A tyrosine in a loop gives this site its character: a broad aromatic ring, with small and greasy neighbours on one side and a run of lysines and leucines on the other. It belongs to a NusG-like N-terminal domain-containing protein from Lachnospiraceae, and the binder facing it is a 64-residue minibinder, a short loop followed by two helices. All structures and outcomes here are computed predictions; nothing has been measured.

Target sequence: MFLIWYILHCEKGKEKQAAELLRQRYCCLGKDEIFLITFEKMRRYNGNWHCQEETFLKGCVFAKIDSRKRLEKAAKETAVFRELGVGMYSLKLLKPERDFLEDMGGNTHCIAMSKGYIRDGETFVTEGPLCGRECKIRKIDRHKRMARIDSPLQIYQDQGLWTGLEIMAKS
Starting binder sequence: MDNIMNESQLKLFEKLKKDLEKFEKENFEKIKKEFGFSDEEVEELFAYMEIMIAKIVLMSKKKQ

The predicted pose of the binder on its target:
Amino acid sequence: MFLIWYILHCEKGKEKQAAELLRQRYCCLGKDEIFLITFEKMRRYNGNWHCQEETFLKGCVFAKIDSRKRLEKAAKETAVFRELGVGMYSLKLLKPERDFLEDMGGNTHCIAMSKGYIRDGETFVTEGPLCGRECKIRKIDRHKRMARIDSPLQIYQDQGLWTGLEIMAKS
Amino acid sequence: MDNIMNESQLKLFEKLKKDLEKFEKENFEKIKKEFGFSDEEVEELFAYMEIMIAKIVLMSKKKQ
Repeated sequence: MFLIWYILHCEKGKEKQAAELLRQRYCCLGKDEIFLITFEKMRRYNGNWHCQEETFLKGCVFAKIDSRKRLEKAAKETAVFRELGVGMYSLKLLKPERDFLEDMGGNTHCIAMSKGYIRDGETFVTEGPLCGRECKIRKIDRHKRMARIDSPLQIYQDQGLWTGLEIMAKS
Repeated sequence: MDNIMNESQLKLFEKLKKDLEKFEKENFEKIKKEFGFSDEEVEELFAYMEIMIAKIVLMSKKKQ
């Protein structure tokens, strides 16, 4: 039994609302999932560091479902509630794309904070989903504890993706 | 970049996607035999073509 992954496009900032409406209209059963992908972001609050979740890919809702026709019907109905005349549309995800997202987000669809160090200008990741993916890291913002990685998604290739990375030591 | 389609783009995309799906359904087994592809390889080929259609439609002007 093979579930196809789909990505649905919506207005940035509307992802939670769109996902909730889609779930209601699709009526997920069994192993069906309609979800957002998030990443852990460090934020200092009341003198302590806390992890909070932020949307990994803005304007995107993901679906692991068995009926594209039902999904598309649900998407059209959801678009009516937005009153903008712009409908959601779905695209299939390629195997490398869904494998990447599944590996990064796991069962929770939340990309955990990675940890690593920099030695002689090279980045080494010791913990978290970026471990073994150092070659994909294009920029590190040590202050925000984030890294920009290459997008494996064909429709988003010109966009970098930000996710959590804490550099514990630099030498 | 903005992956939102306007009404005319969406109509074109949906038409092309529907035509592609019909072609896939009618030719799935033939393509497997002619090219020696597995089910998964044929599915991936058509998924890739769908993405390319979306990219081309998104390149069209949103305003006339």

That tyrosine is the target's Y89. In the starting model, the binder's loop and helix 1 gather around it, while helix 2 lies along the target's L91 to K95 and reaches Q154 and I155. Acidic binder residues face the target's R68 and K92. This design is the first incumbent, and each variant is judged against the incumbent of its moment.

Problem: Is the effect of M5->K + A54->V on affinity positive, negative, or null? Position 5 is in the loop, 54 in helix 2.

Solution: Negative, by prediction. M5 rests against the target's Y89, and K5 finds no lasting partner. V54 keeps A54's contact with L91 and adds L84, but the pose shifts and N3 loses H9 and its hydrogen bonds to Y89 and Y156. A charged lysine is probably a poor stand-in for greasy methionine beside an aromatic ring. The incumbent stays.

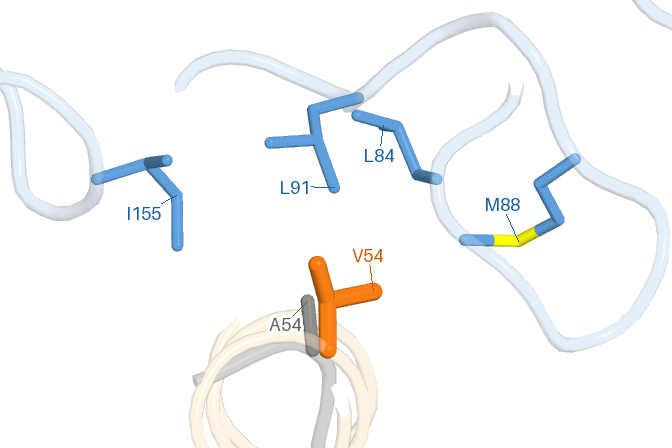
A54->V near the target's L84, M88, L91 and I155, with the old side chain gray, the new one orange and the target's residues blue. Here and below, any dashes link polar atoms that lie close in one sampled model; the text goes by what most predictions agree on, which may be fewer bonds.

Problem: Predict the outcome of N3->F + E21->W on complex formation with the target. One swap is in the loop, the other in helix 1.

Solution: Complex formation is predicted to be disfavoured. N3 touches H9 and Y156, its backbone hydrogen-bonds to Y89, and it also hydrogen-bonds to Y156; F3 keeps only H9. W21 lies against R68, where E21 had a salt bridge. Lost polar contacts may explain the drop, though the two swaps can't be separated. The incumbent stays.

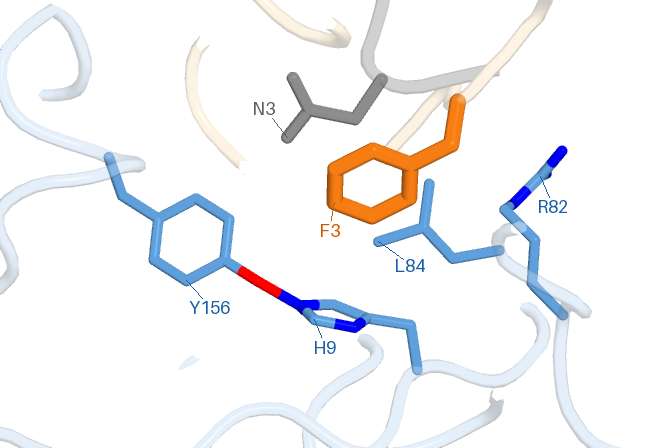
N3->F near the target's H9, R82, L84 and Y156, with the old binder laid onto the new pose.

Problem: What's K17->R + A47->D likely to do to binding? Position 17 is in helix 1, 47 in helix 2.

Solution: Likely nothing, the model says. R17 keeps K17's salt bridge with E72 and its uneasy closeness to R68. D47 adds a salt bridge to A47's contact with K92, but E21 loses its own with R68. One charge pair gained for one lost may be why the variant only matches the incumbent, which stays.

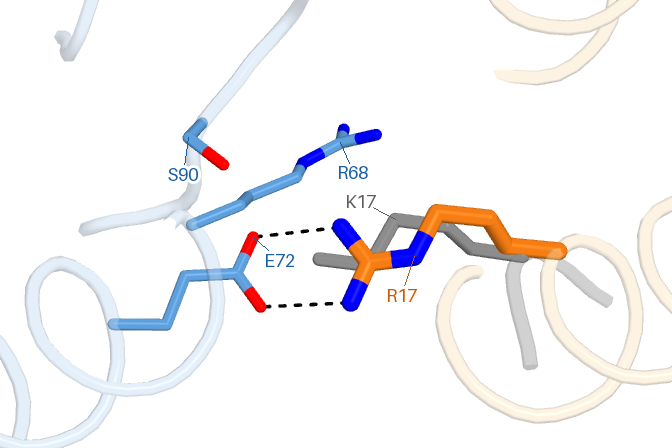
K17->R near the target's R68, E72 and S90.

Problem: What's the binding outcome of E50->K + I51->V, neighbours in helix 2?

Solution: A large predicted reduction. E50 has a salt bridge with R68, touches L91 and hydrogen-bonds to the backbone of K92; I51 sits against L94 and Q154. The variant's modelled complex is too uncertain to read new contacts from. K50 would bring positive charge towards R68 and K92, a likely source of repulsion, while V51 is merely smaller. The incumbent stays.

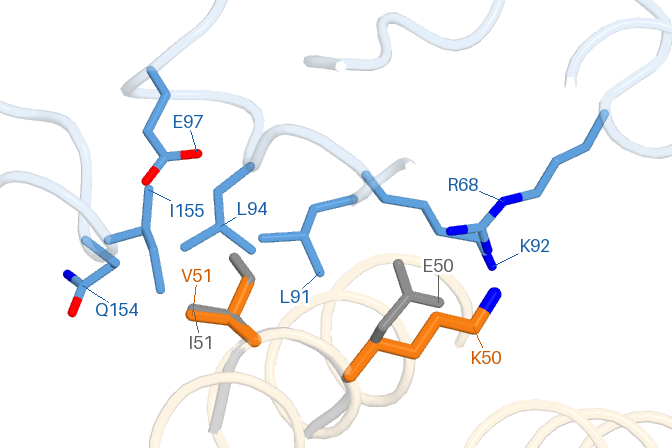
E50->K + I51->V near the target's R68, L91, K92, L94, E97, Q154 and I155, with the variant laid onto the earlier pose.

Problem: Is the effect of K17->N + E24->D on affinity positive, negative, or null? Both swaps shorten side chains in helix 1.

Solution: Strongly negative, by prediction. In the incumbent, K17 pairs with E72 and E24 with K92. The variant gives no dependable pose, so its contacts can't show which swap matters or why the drop is so large. The incumbent stays.

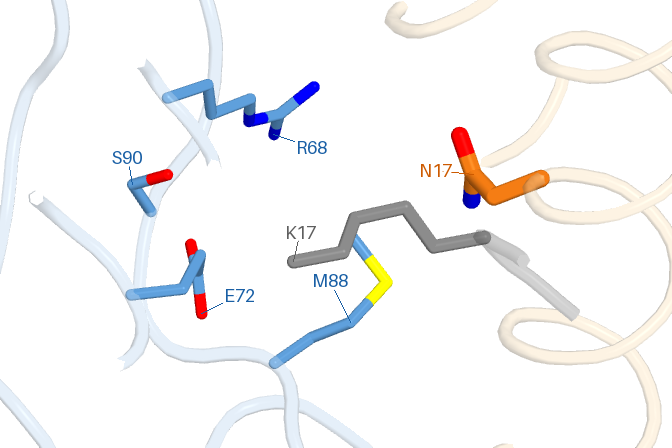
K17->N near the target's R68, E72, M88 and S90.

Problem: Predict the outcome of E44->W + K55->F on complex formation with the target. Both positions are in helix 2.

Solution: Predicted to leave complex formation unaffected. E44 touches L94 and K95 and hydrogen-bonds to K95's backbone; W44 spreads over L3, I4, L94, K95 and R98. F55 keeps I155 but loses Q154, including a hydrogen bond to its backbone. The pose also shifts, costing N3 its contacts with H9, Y89 and Y156. The wide aromatic contact may be offset by these losses. The incumbent stays.

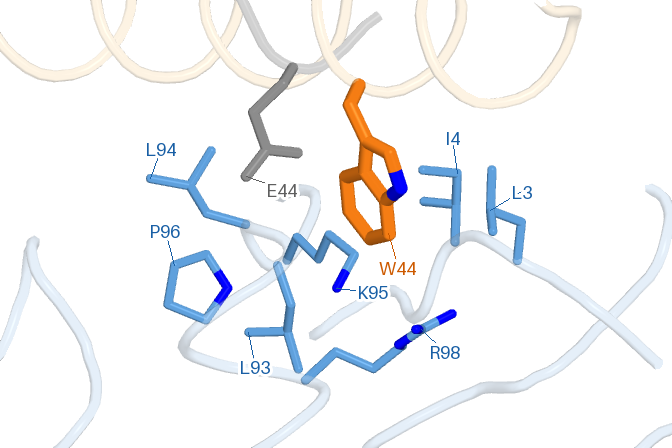
E44->W near the target's L3, I4, L93, L94, K95, P96 and R98.

Problem: What's A47->G + E50->D likely to do to binding? Both swaps trim helix 2.

Solution: Likely diminish it, and by a lot. A47 sits against K92, and E50 links to R68 and K92. D50 keeps the negative charge, but on a shorter side chain that may not reach as well. With no reliable pose for the variant, that stays a guess, and G47 may share the blame. The incumbent stays.

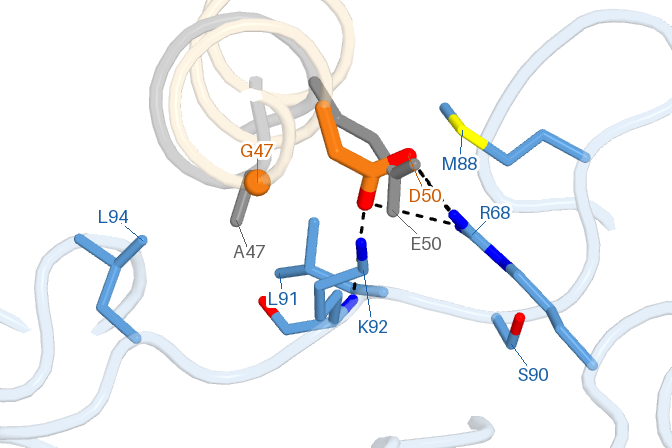
A47->G + E50->D near the target's R68, M88, S90, L91, K92 and L94.

Problem: What's the binding outcome of E50->W + I51->L in helix 2?

Solution: A predicted reduction. W50 only grazes L91, and E50's links to R68 and K92 are gone. L51 trades I51's contact with L94 for one with I155, keeping Q154. Tryptophan's bulk probably can't replace a negative charge beside two positive residues, though L51 changed too. The incumbent stays.

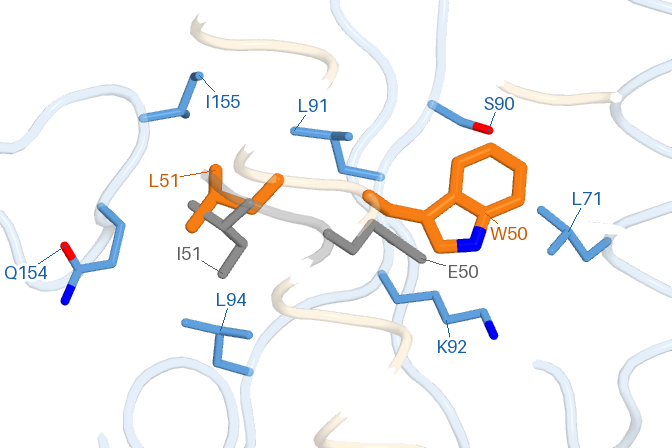
E50->W + I51->L near the target's L71, S90, L91, K92, L94, Q154 and I155.

Problem: Is the effect of N3->P + I4->H on affinity positive, negative, or null? Both positions are in the loop.

Solution: Positive, by prediction. P3 keeps the contacts with H9 and Y156 and the backbone hydrogen bond to Y89, losing only N3's hydrogen bond to Y156. H4 drops I4's contact with C10 and just grazes V86. These contacts show what is preserved, not why the variant improves. It becomes the incumbent, carrying P3 and H4 forward.

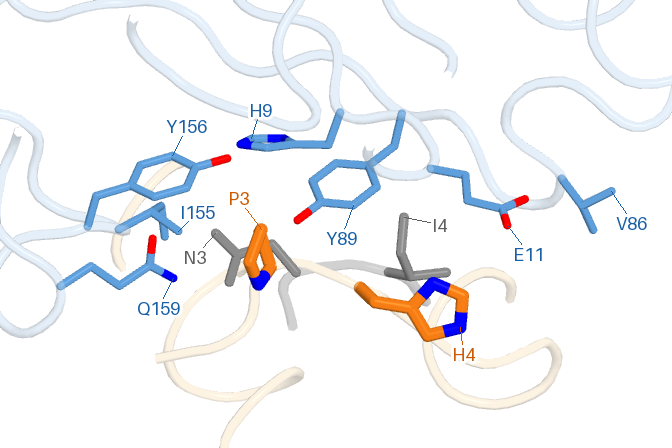
N3->P + I4->H near the target's H9, E11, V86, Y89, I155, Y156 and Q159.

Problem: Predict the outcome of K17->Q + E43->P on complex formation with the target. Position 17 is in helix 1, 43 in helix 2.

Solution: Predicted to leave complex formation unaffected. Q17 gives up K17's salt bridge with E72 and hydrogen bond to S90's backbone, P43 loses E43's contact with F2, and E21 loses its salt bridge with R68. K17 also sits near the like-charged R68, so removing its charge may relieve about as much as it costs. The incumbent stays.

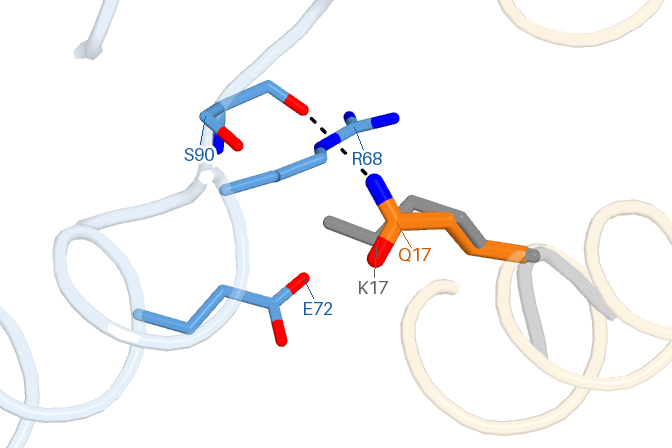
K17->Q near the target's R68, E72 and S90.

Problem: What's E14->R + L58->V likely to do to binding? One swap is in helix 1, the other in helix 2.

Solution: Likely diminish it. R14 leaves behind E14's like-charge clash with E72 and hydrogen-bonds to M88's backbone. V58 loses L58's light touch on I155, while P3, E7 and L10 gain greasy neighbours. Those contacts look favourable overall, so they don't explain the predicted drop. The incumbent stays.

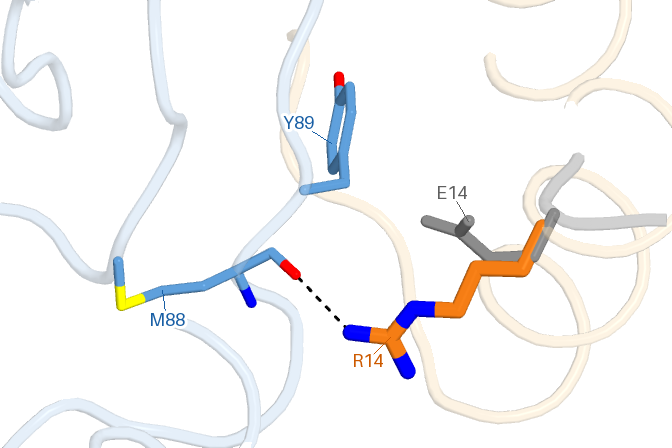
E14->R near the target's M88 and Y89.

Problem: What's the binding outcome of L10->E + V57->A? Position 10 is in helix 1, 57 in helix 2.

Solution: A large predicted reduction. L10 rests against G87 and Y89; E10 still touches Y89, and M88 too, but brings a charge to a mostly greasy spot, a likely penalty. Position 57 has no lasting contact before or after. E50 and A54 also lose L91, and E50 its hydrogen bond to K92's backbone. The incumbent stays.

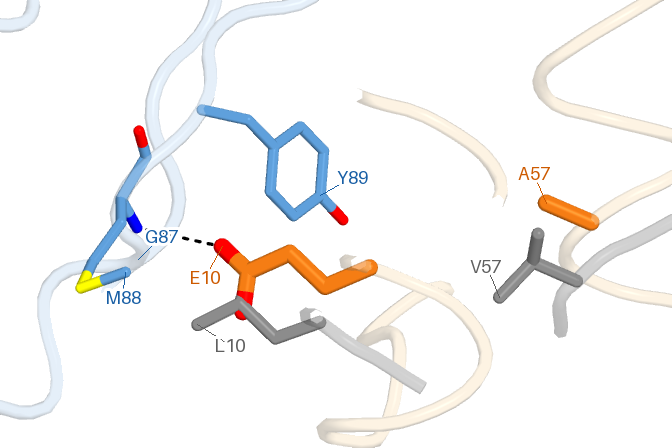
L10->E + V57->A near the target's G87, M88 and Y89.

Problem: Is the effect of L10->M + E43->Y on affinity positive, negative, or null? Helix 1 and helix 2 each take one swap.

Solution: Null, by prediction. M10 keeps Y89 and loses G87, a mild change between two greasy side chains. Y43 keeps F2, adds I4 and K92, and hydrogen-bonds to L93's backbone, while E44 gains a salt bridge with R98. Why these gains bring no predicted benefit isn't clear from the contacts. The incumbent stays.

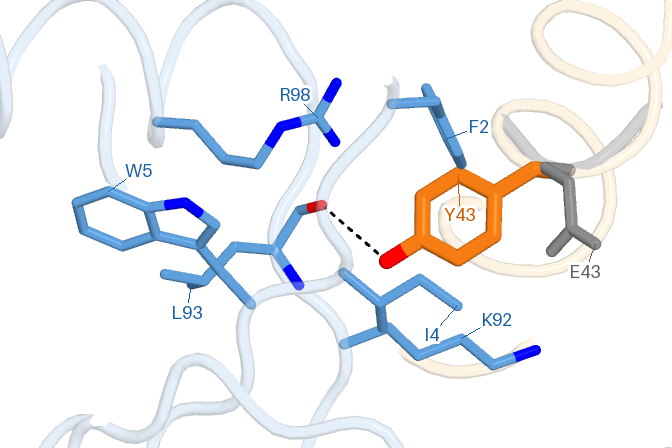
E43->Y near the target's F2, I4, W5, K92, L93 and R98.

Problem: Predict the outcome of E40->R + E44->N on complex formation with the target. Both positions are in helix 2.

Solution: Complex formation is predicted to be disfavoured. R40 loses E40's faint contact with F2. N44 only skims L94 and K95, without E44's hydrogen bond to K95's backbone. A smaller, uncharged side chain probably holds this lysine-lined patch less well, though R40 may contribute. The incumbent stays.

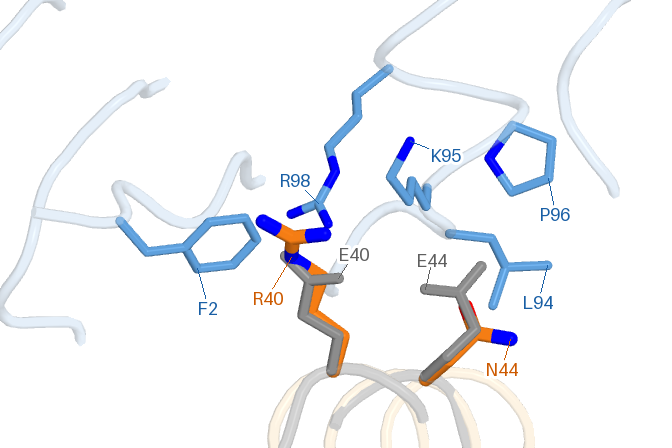
E40->R + E44->N near the target's F2, L94, K95, P96 and R98.

Problem: What's K17->L + E44->Y likely to do to binding? Position 17 is in helix 1, 44 in helix 2.

Solution: Likely enhance it. Y44 keeps L94 and K95, adds L3 and I4, and hydrogen-bonds to L3's backbone. L17 merely brushes R68, giving up K17's polar links. Elsewhere E14 gains a salt bridge with K76, while E50 loses L91 and its hydrogen bond to K92's backbone. Tyrosine's mix of ring and polar group plausibly suits this patch, but the gain belongs to the pair. The variant becomes the incumbent, adding L17 and Y44 to P3 and H4.

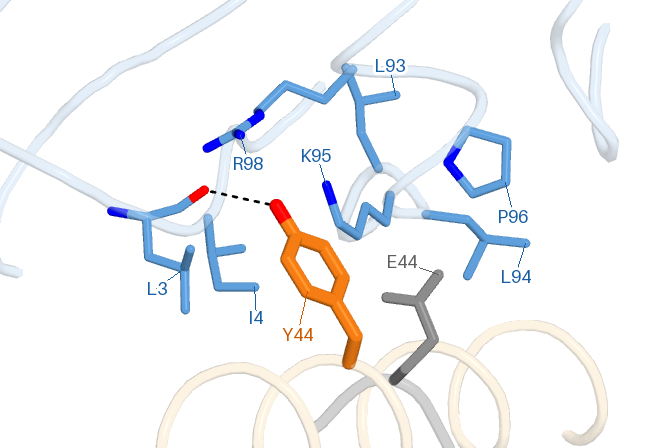
E44->Y near the target's L3, I4, L93, L94, K95, P96 and R98.

Problem: What's the binding outcome of E40->R + Y44->I in helix 2?

Solution: A large predicted reduction. I44 gives up all of Y44's contacts, hydrogen bond included, and lands on L91 and I155 as the pose shifts. R40 swaps E40's salt bridge with K95 for one with E97. Isoleucine has neither tyrosine's ring nor its polar group, which may matter here, but R40 changes the charge as well. The incumbent stays.

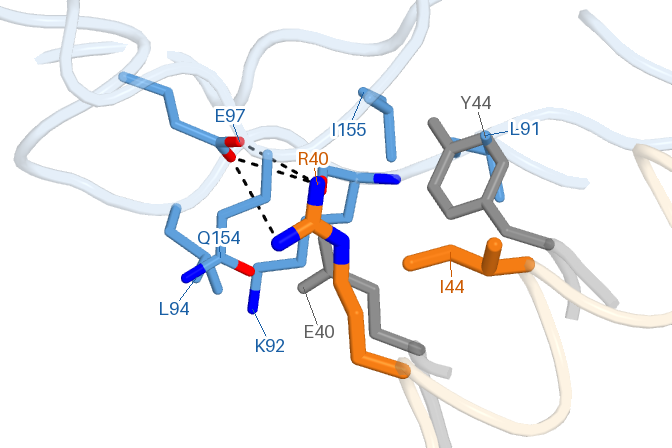
E40->R + Y44->I near the target's L91, K92, L94, E97, Q154 and I155, with the old binder laid onto the new pose.

Problem: Is the effect of E14->K + L17->F on affinity positive, negative, or null? Both positions are in helix 1.

Solution: Negative, by prediction. K14 loses E14's salt bridge with K76, as expected when like charges meet, and touches V86 instead. F17 reaches V86 and M88, but the pose shifts: P3 loses H9 and its backbone bond to Y89, and M5 loses Y89. The incumbent stays.

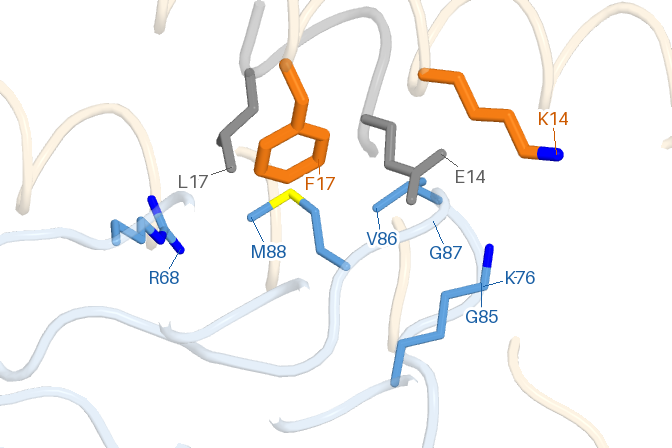
E14->K + L17->F near the target's R68, K76, G85, V86, G87 and M88.

The best design overall is therefore the start plus N3->P, I4->H, K17->L and E44->Y, predicted to bind far better than the start.

Final binder sequence: MDPHMNESQLKLFEKLLKDLEKFEKENFEKIKKEFGFSDEEVEYLFAYMEIMIAKIVLMSKKKQ

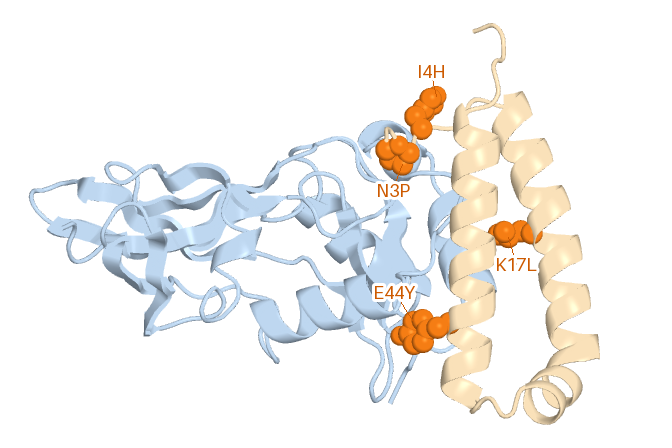
The whole final complex, target pale blue and binder pale orange, with side chains that differ from the start as orange spheres.

What does this target want from a binder? The predictions favor a loop and helix 1 that keep greasy side chains on Y89, at M5, L10 and F13. Methionine is tolerated at 10, while the variants that put a charge at 5 or 10 fall. At position 3, keeping the backbone bond to Y89 seems to matter more than the side chain's own hydrogen bond.

Along helix 2, position 44 favors tyrosine against L3, I4, L94 and K95; the asparagine and isoleucine variants both fall, though each also carries E40->R. Position 50 favors glutamate facing R68 and K92: lysine, aspartate and tryptophan all come with losses, always beside a second swap. I51 supplies a greasy contact with L91, L94 and I155.

Acids also suit E14, E21 and E40, near K76, R68 and K95, so adding positive charge there looks unwise, if unproven in isolation. Position 17 is more forgiving: arginine, glutamine and leucine all appear in variants that hold or gain. A new contact is no guarantee of a better prediction, especially when the pose shifts and the hold on Y89 is lost.